# Reading substitutions in a minibinder for a YdeI/OmpD-associated protein

The target is the bacteriocin-protection, YdeI or OmpD-associated protein from *Owenweeksia hongkongensis*, possibly a single domain of it.

Target sequence: MFHYPHMDIPFEIADALLGESNQVRVIMYLENGAKLHRALKRTKNGETRIALGKSTLKQAKINPDLELSLYLEIDETEFGFEMPEELAEVMRQDPEGDKAFRELKPGLQRSFLHYIVSAKTVDTRIKRSLKLIDNLKQGIISAGTHRQG

Starting binder: ELKVRLLMYDEDDGIMLFQVDDYYILAEYNAETGEATVLFYFDPDGEPDAAEDYIIRLIVIGTDDNGRPEFEVEIEAAEDFEEFEEFEEQ

Predicted starting complex, target first:
């Protein structure tokens, strides 16, 4: 069954990964080569599914009207996404920065990881890692914009 | 009203990270138009979301006491569009 913005996962497969839990981090490997870090969740009605947003469908070149071949495994990464070597090294050298990053909510942690990983060169990833850690130690960069309307 | 914070601004690459209420938005900022193009939405659990259809307009209104830019933010759903047309196999 294909539902935008989520994918229903066959119960047998989902139950093996979830066990008694209602969610678990997984890695989705798609036959077109895409690799996605997601949460596999069990709803209160017993449905087991993974959220797939429109942007993700486009970037991963998924046609929501067709059957999708995929492979799932447990995501054993510490933060639920790739940890770039450059940020890891910055955090290792800066315990205060390491602590600040680890205190962020998981969603914000992953957002920053995407910011760093989206850079194509090592030099840019280093720059982004240093900037991120400096910003975290100093607090929010700007707090002046909050209007729509 | 939306509660909006600018969490990170990489002015060299034109990349911004916003918090909008409980969501996070990673965007490219075009200083010439004052508009940001959303790269990713992240829900509170950090799942990337499909909401690529927003146009975010940033208007620089000054600098705060720390020398950082202040923005007004307009957020609008993009109209008329699905870049991605559905196909059905016959």
């Amino acid at each position: 069954m294909f539902h935008y913005p989520h994918m229903d996962i066959p119960f047998e497969i989902a139950d093996a990964l979830l066990g008694e839990s209602n969610q678990v981090r997984v890695i989705m490997y798609l036959e077109n080569g895409a690799k996605l870090h997601r949460a596999l969740k069990r709803t209160k009605n017993g449905e087991t599914r993974i959220a797939l947003g429109k942007s993700t469908l486009k970037q991963a070149k998924i046609n929501p009207d067709l059957e999708l071949s995929l492979y799932l495994e447990i995501d054993e990464t510490e933060f639920g996404f790739e940890m770039p070597e450059e940020l890891a090294e910055v955090m290792r050298q800066d315990p205060e920065g390491d602590k600040a990053f680890r205190e962020l909510k998981p969603g914000l942690q992953r957002s920053f990881l995407h910011y760093i990983v989206s850079a194509k060169t090592v030099d840019t990833r280093i720059k982004r890692s240093l900037k991120l850690i400096d910003n975290l130690k100093q607090g929010i960069i700007s707090a002046g914009t909050h209007r729509q309307g | 009203e939306l509660k909006v914070r600018l969490l990170m601004y990489d002015e060299d690459d034109g990349i911004m990270l916003f918090q909008v209420d409980d969501y996070y938005i990673l965007a490219e900022y075009n200083a010439e138009t004052g508009e940001a193009t959303v790269l990713f939405y992240f829900d509170p659990d950090g799942e990337p979301d499909a909401a690529e259809d927003y146009i975010i307009r940033l208007i620089v209104i000054g600098t705060d006491d720390n020398g950082r830019p202040e923005f007004e933010v307009e957020i609008e759903a993009a109209e008329d569009f699905e870049e991605f047309e559905e196909f059905e196999e016959q």

Every effect described here comes from assessing a modelled interface, so structures and outcomes alike are computed rather than measured.

## 1. F42S

Binder F42, on the fourth strand, rests against target helix residues S111 and H114. F42S seems binding-neutral in the prediction and is not kept. The binder shifts, serine hydrogen-bonds to the backbone of target G107, and binder Y23 and I25 reach target F2. These gains may offset the missing ring and the polar contacts lost by binder D45 and E47.

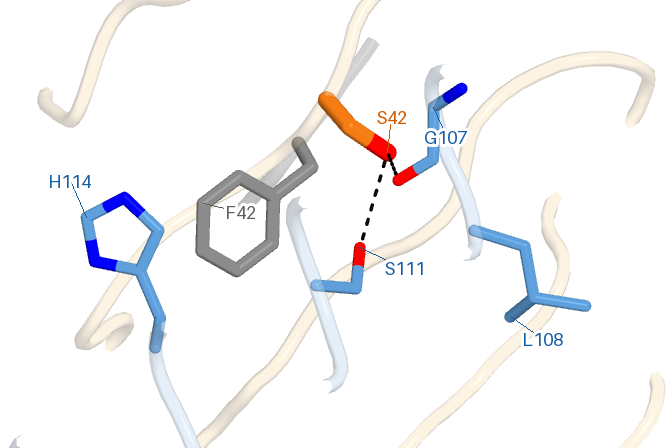
F42S beside target G107, S111 and H114, with the old side chain gray, the new one orange and target residues blue. Only one of the repeated predictions is pictured each time, with dashes for its possible hydrogen bonds; the text goes by what most predictions agree on, which may be fewer bonds.

## 2. R5A+L7F+D10Q

On the binder's first strand, R5 grazes target S142, L7 brushes L108 and I141, and D10 contacts Y115 while forming salt bridges with K127 and R128. Once these substitutions are in, predicted affinity is lower, so the parent sequence stays. The model cannot place this variant reliably. Losing D10's charge or crowding position 7 could be responsible, but their effects cannot be separated.

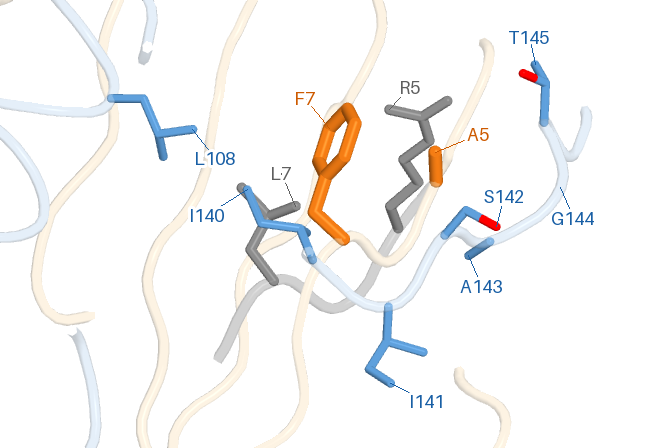
L7F and R5A near target L108 and I140 through T145.

## 3. F42I

This variant again replaces the binder ring lying against target S111 and H114. Next to the parent sequence, it is predicted to bind worse and is dropped. No trustworthy arrangement emerges to explain why. Since serine is tolerated, ring loss alone seems insufficient; isoleucine's branched shape may fit poorly.

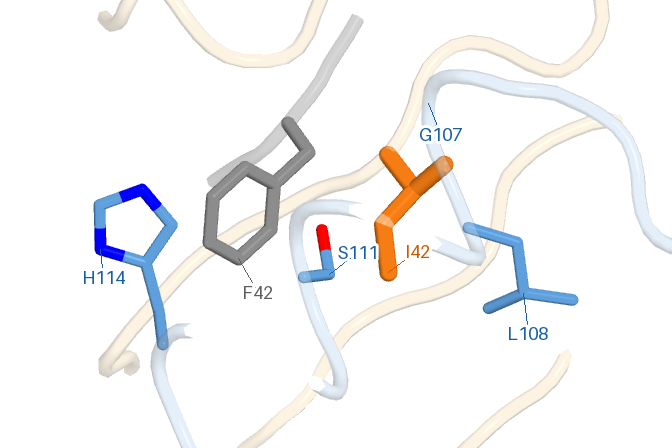
F42I near target G107, L108, S111 and H114.

## 4. D49I+A50E

Both positions lie in a binder loop, where D49 only skims target G53 and S55, and A50 skims Y4. With D49I+A50E, the modelled complex is tighter, and this becomes the parent sequence.

Binder I49 now sits against target F2 and Y4. E50 hydrogen-bonds to the target backbone from G53 through T56 and to the T56 side chain. A carboxylate suits this spot, where a helix begins and backbone NH groups typically lack partners. Both substitutions plausibly contribute, and the gain comes despite a shift that costs binder D10, D12 and D13 salt bridges to target K127 or R128.

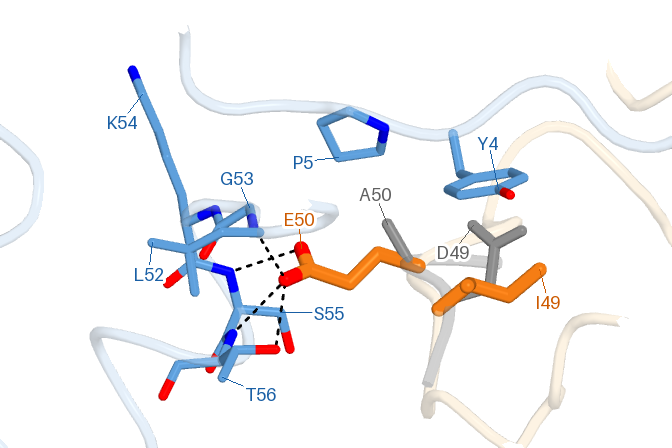
D49I and A50E beside target Y4, P5 and L52 through T56.

## 5. Y23Q

Binder Y23, on the third strand, lies against target M1, F2 and Y4. Y23Q appears to hurt predicted binding and is left behind. Glutamine still touches F2 and hydrogen-bonds to Y4, but loses M1 as the binder repositions. A broad aromatic face probably covers this nonpolar patch better than a slender amide.

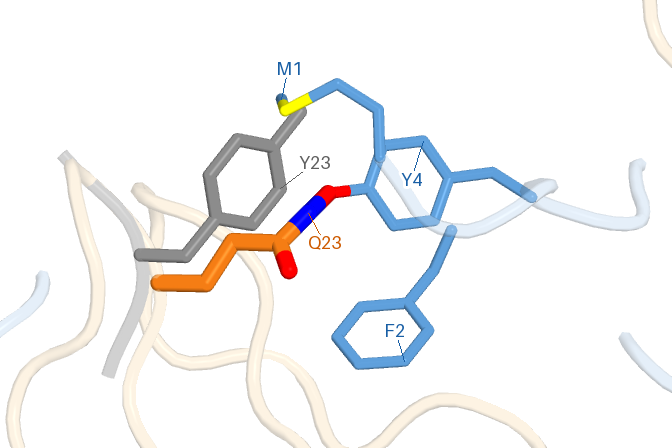
Y23Q next to target M1, F2 and Y4.

## 6. E47D

Binder loop residue E47 forms salt bridges with target R25 and R38, leans on R38 and hydrogen-bonds to the A39 backbone. With E47D in place, predicted affinity is higher, and the substitution is carried forward.

Aspartate keeps these interactions except the R38 salt bridge, while binder D45 reaches target A39 and binder V20 reaches target M1. The shorter side chain may hold the same charge with less flexibility and let the loop sit closer.

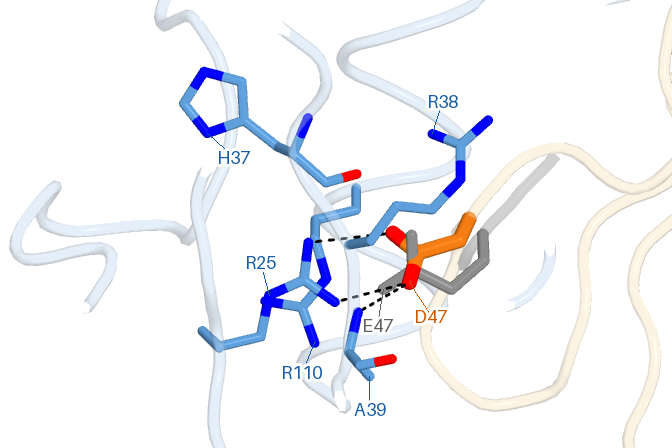
E47D among target R25, R38, A39 and R110.

## 7. E88Y

E88, in the binder's terminal helix, sits near the like charge of target E67. The E88Y variant is expected to bind about as well as the parent sequence, which is retained. The binder shifts, and tyrosine only grazes target H6 and M7. Any repulsion at this site apparently matters little.

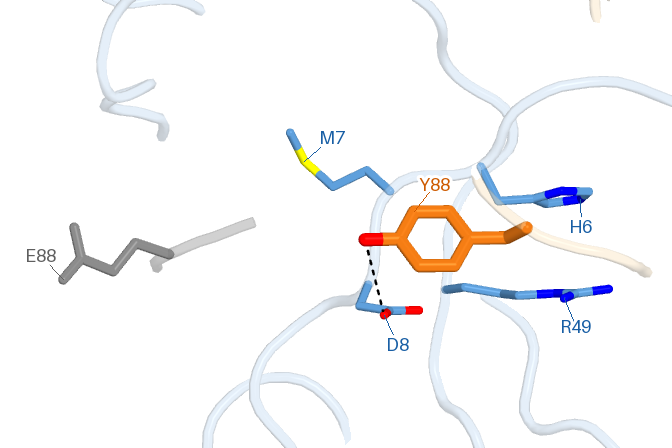
E88Y near target H6, M7, D8 and R49, with the old binder laid onto the new pose.

## 8. F42N+E83I

Binder F42 contacts target S111 and H114, while E83, in the binder helix, has no lasting partner. When both are replaced, the computed complex is far weaker, and the variant is discarded.

N42 hydrogen-bonds to target S111, and I83 finds no steady contact. The binder moves, and its L2, V20 and Y23 all leave target M1, which may account for some of the loss. Given serine's earlier tolerance at 42, polarity alone is a poor explanation, and an indirect effect of E83I remains possible.

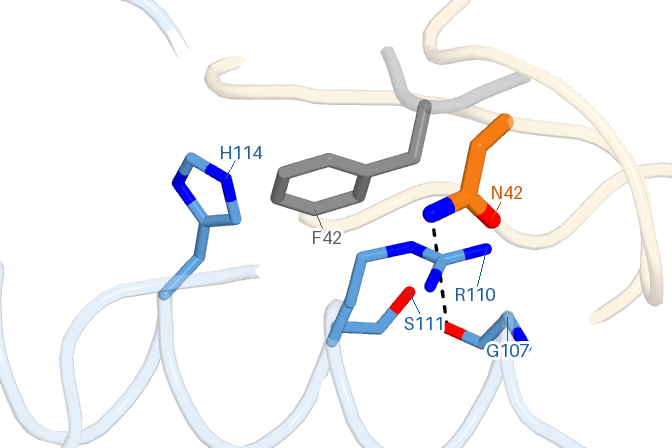
F42N near target G107, R110, S111 and H114.

## 9. E74D

E74, on the binder's sixth strand, makes no consistent target contact. E74D looks neutral for predicted binding, so the parent sequence stands. Aspartate touches and hydrogen-bonds to target H146, but a bond to this probably flexible tail may be worth little more than the bonds to water it replaces.

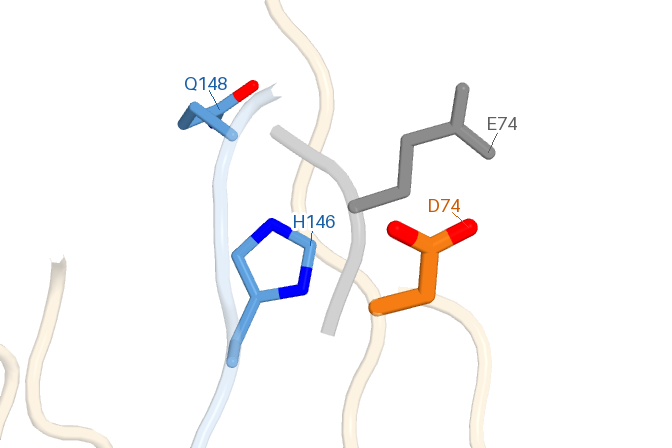
E74D beside target H146 and Q148.

## 10. F87V

Binder helix residue F87 rests on target M7 and L70. After F87V, predicted affinity is essentially unchanged, and the substitution is not adopted. Valine has no persistent target contact, suggesting that the ring's contacts contribute little.

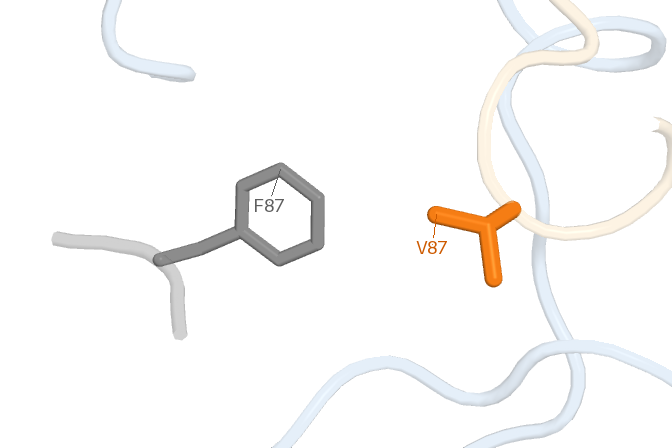
F87V with the old binder laid onto the new pose and no target residue close enough to draw.

## 11. L6V

L6, on the binder's first strand, lightly brushes target I141 through G144. The L6V variant is predicted to bind better and becomes the parent sequence.

Valine itself makes no steady contact, but binder L7 gains target F112, and binder M8 gains K131 and L132. Valine favors strands and may help position these neighbors. That explanation is tentative, since the same contacts also appear with the unfavorable Y23Q.

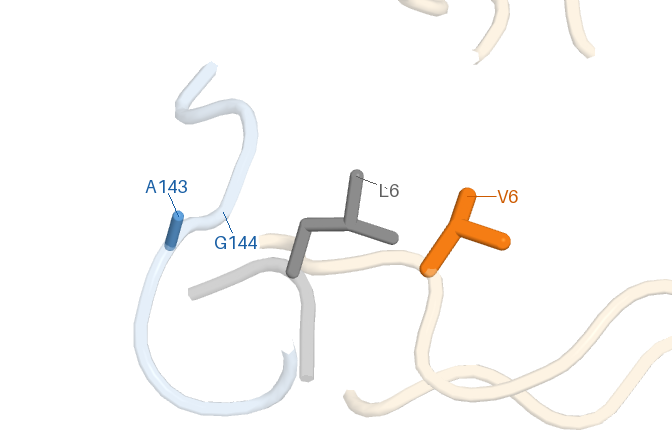
L6V near target A143 and G144.

## 12. R5A

Binder R5 makes only glancing contact with target I141, S142, G144 and T145. With R5A alone, the modelled complex is about as tight, and the parent sequence is kept.

Alanine settles against target A143, and binder L2 and V4 form backbone hydrogen bonds with target H146 and G144. The contacts just gained by binder L7 and M8 disappear, so this looks like an even trade. It also hints that L7F or D10Q drove the loss in variant 2, although the parent sequence differed then.

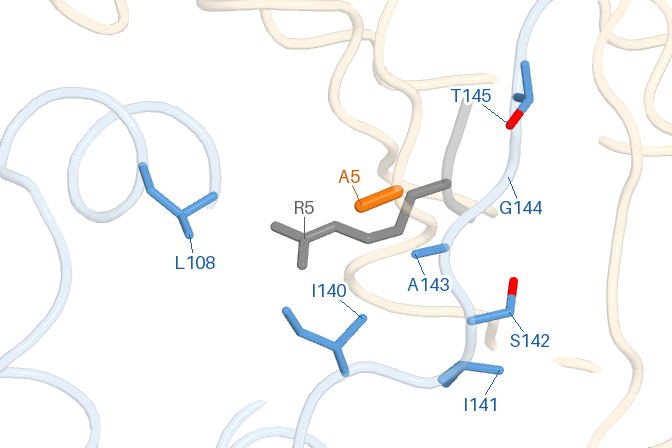
R5A alongside target L108 and I140 through T145.

## 13. I49V+F87Y

Binder I49 contacts target F2 and Y4, and binder F87 now lies against target H3. Together, the substitutions seem to hurt predicted binding severely, and neither is kept.

V49 retains Y4 but loses F2, while Y87 has no stable partner. Binder L7 and M8 again lose contacts. Because position 87 tolerates valine, the shorter reach at 49 is the likelier cause, though it is never tested alone.

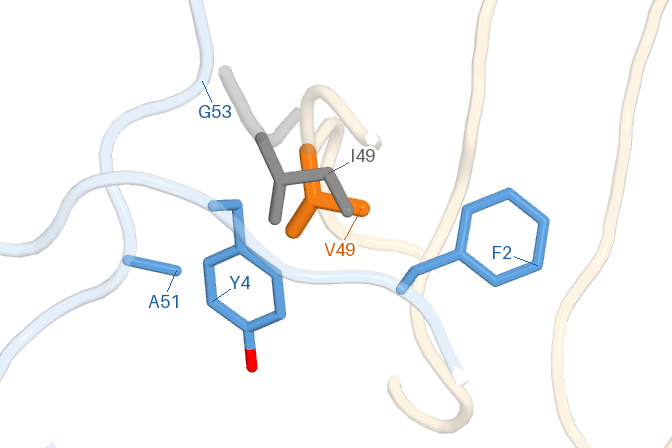
I49V beside target F2, Y4, A51 and G53.

## 14. F87Q

Here the binder ring touching target H3 gives way to a polar amide. Expected affinity stays about the same, as does the parent sequence. Glutamine only skims target K54. With both valine and glutamine tolerated, an aromatic residue seems unnecessary here.

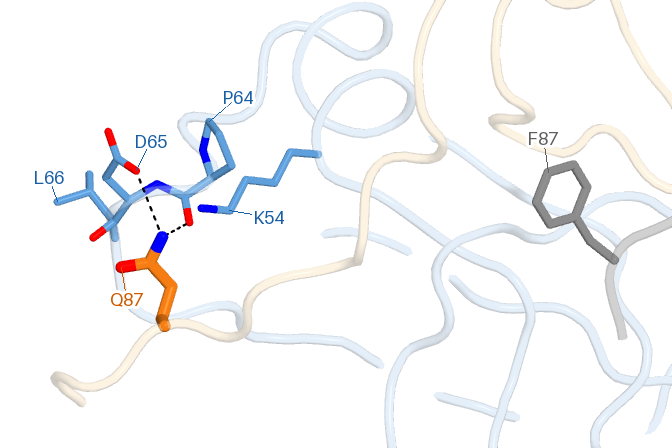
F87Q near target K54, P64, D65 and L66, with the old binder laid onto the new pose.

## 15. R68K

R68, on the binder's sixth strand, hydrogen-bonds to target N135 and rests on I140, close to the like charge of K131. The R68K variant is predicted to bind worse and is set aside.

Lysine loses the N135 bond and hardly reaches I140, while binder L7, M8 and D10 also give up contacts. Since the charge is preserved, arginine's longer reach and flat, hydrogen-bonding tip probably make the difference.

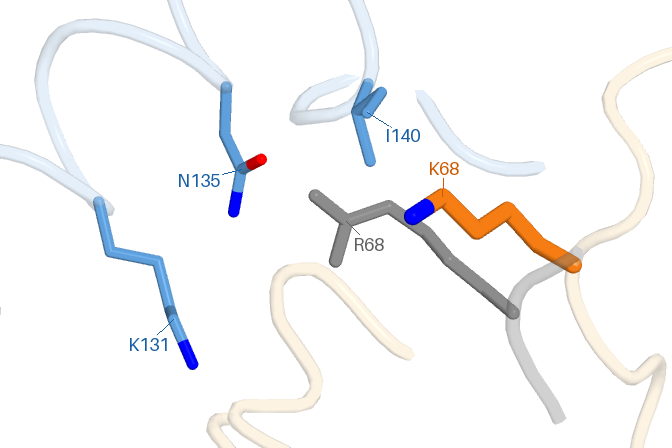
R68K near target K131, N135 and I140.

## 16. D21E+Y24F+E82A

Binder loop residue D21 touches target M1, strand residue Y24 lies on target G107, L108 and S111, and helix residue E82 has no regular partner. When all three substitutions are introduced, the predicted complex is tighter, and they are kept.

E21 and F24 retain the same partners, A82 stays out of contact, and the backbone of binder G46 gains a hydrogen bond to target H114. Dropping a hydroxyl may suit the surface around target L108, but the contacts do not single out any one substitution.

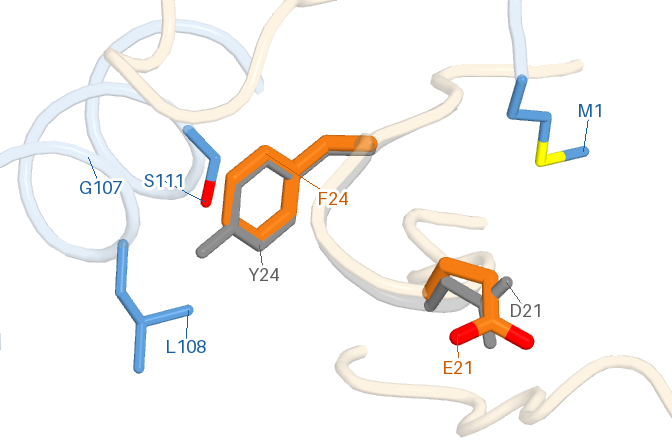
Y24F and D21E with target M1, G107, L108 and S111.

## The resulting design

The best design combines L6V, D21E, Y24F, E47D, D49I, A50E and E82A. Its interface is confidently modelled, and its predicted binding is far better than the starting binder's.

Final binder: ELKVRVLMYDEDDGIMLFQVEDYFILAEYNAETGEATVLFYFDPDGDPIEAEDYIIRLIVIGTDDNGRPEFEVEIEAAEDFAEFEEFEEQ

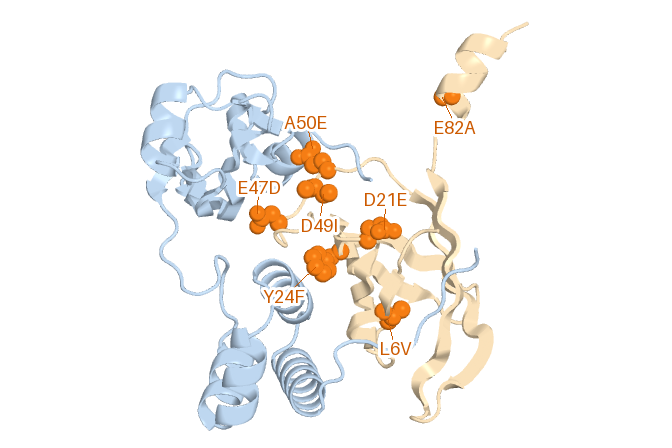
The whole final complex, with the target pale blue, the binder pale orange and side chains that differ from the start as orange spheres.

## What this target wants

The predictions favor nonpolar cover on two surfaces. The target's N-terminal M1, F2 and Y4 suit an aromatic at binder position 23 and, probably, isoleucine's reach at 49. The target helix from G107 to Y115 is covered by binder L7, M8, I15, L17, F24, L26 and F42, although most of these are not tested individually.

Around those surfaces, the favored polar residues are specific: aspartate at binder 47 for target R25 and the A39 backbone, glutamate at 50 for target G53 through T56, and arginine at 68 for target N135 and I140. Binder D10, D12 and D13 face target K127 and R128, though their salt bridges come and go. Valine is preferred over leucine at binder position 6, perhaps indirectly.

The predictions argue against glutamine at binder 23, isoleucine at 42 and lysine at 68, and against the combinations R5A+L7F+D10Q, F42N+E83I and I49V+F87Y. Single substitutions at binder positions 5, 74, 87 and 88 bring little computed benefit, even when they add a contact.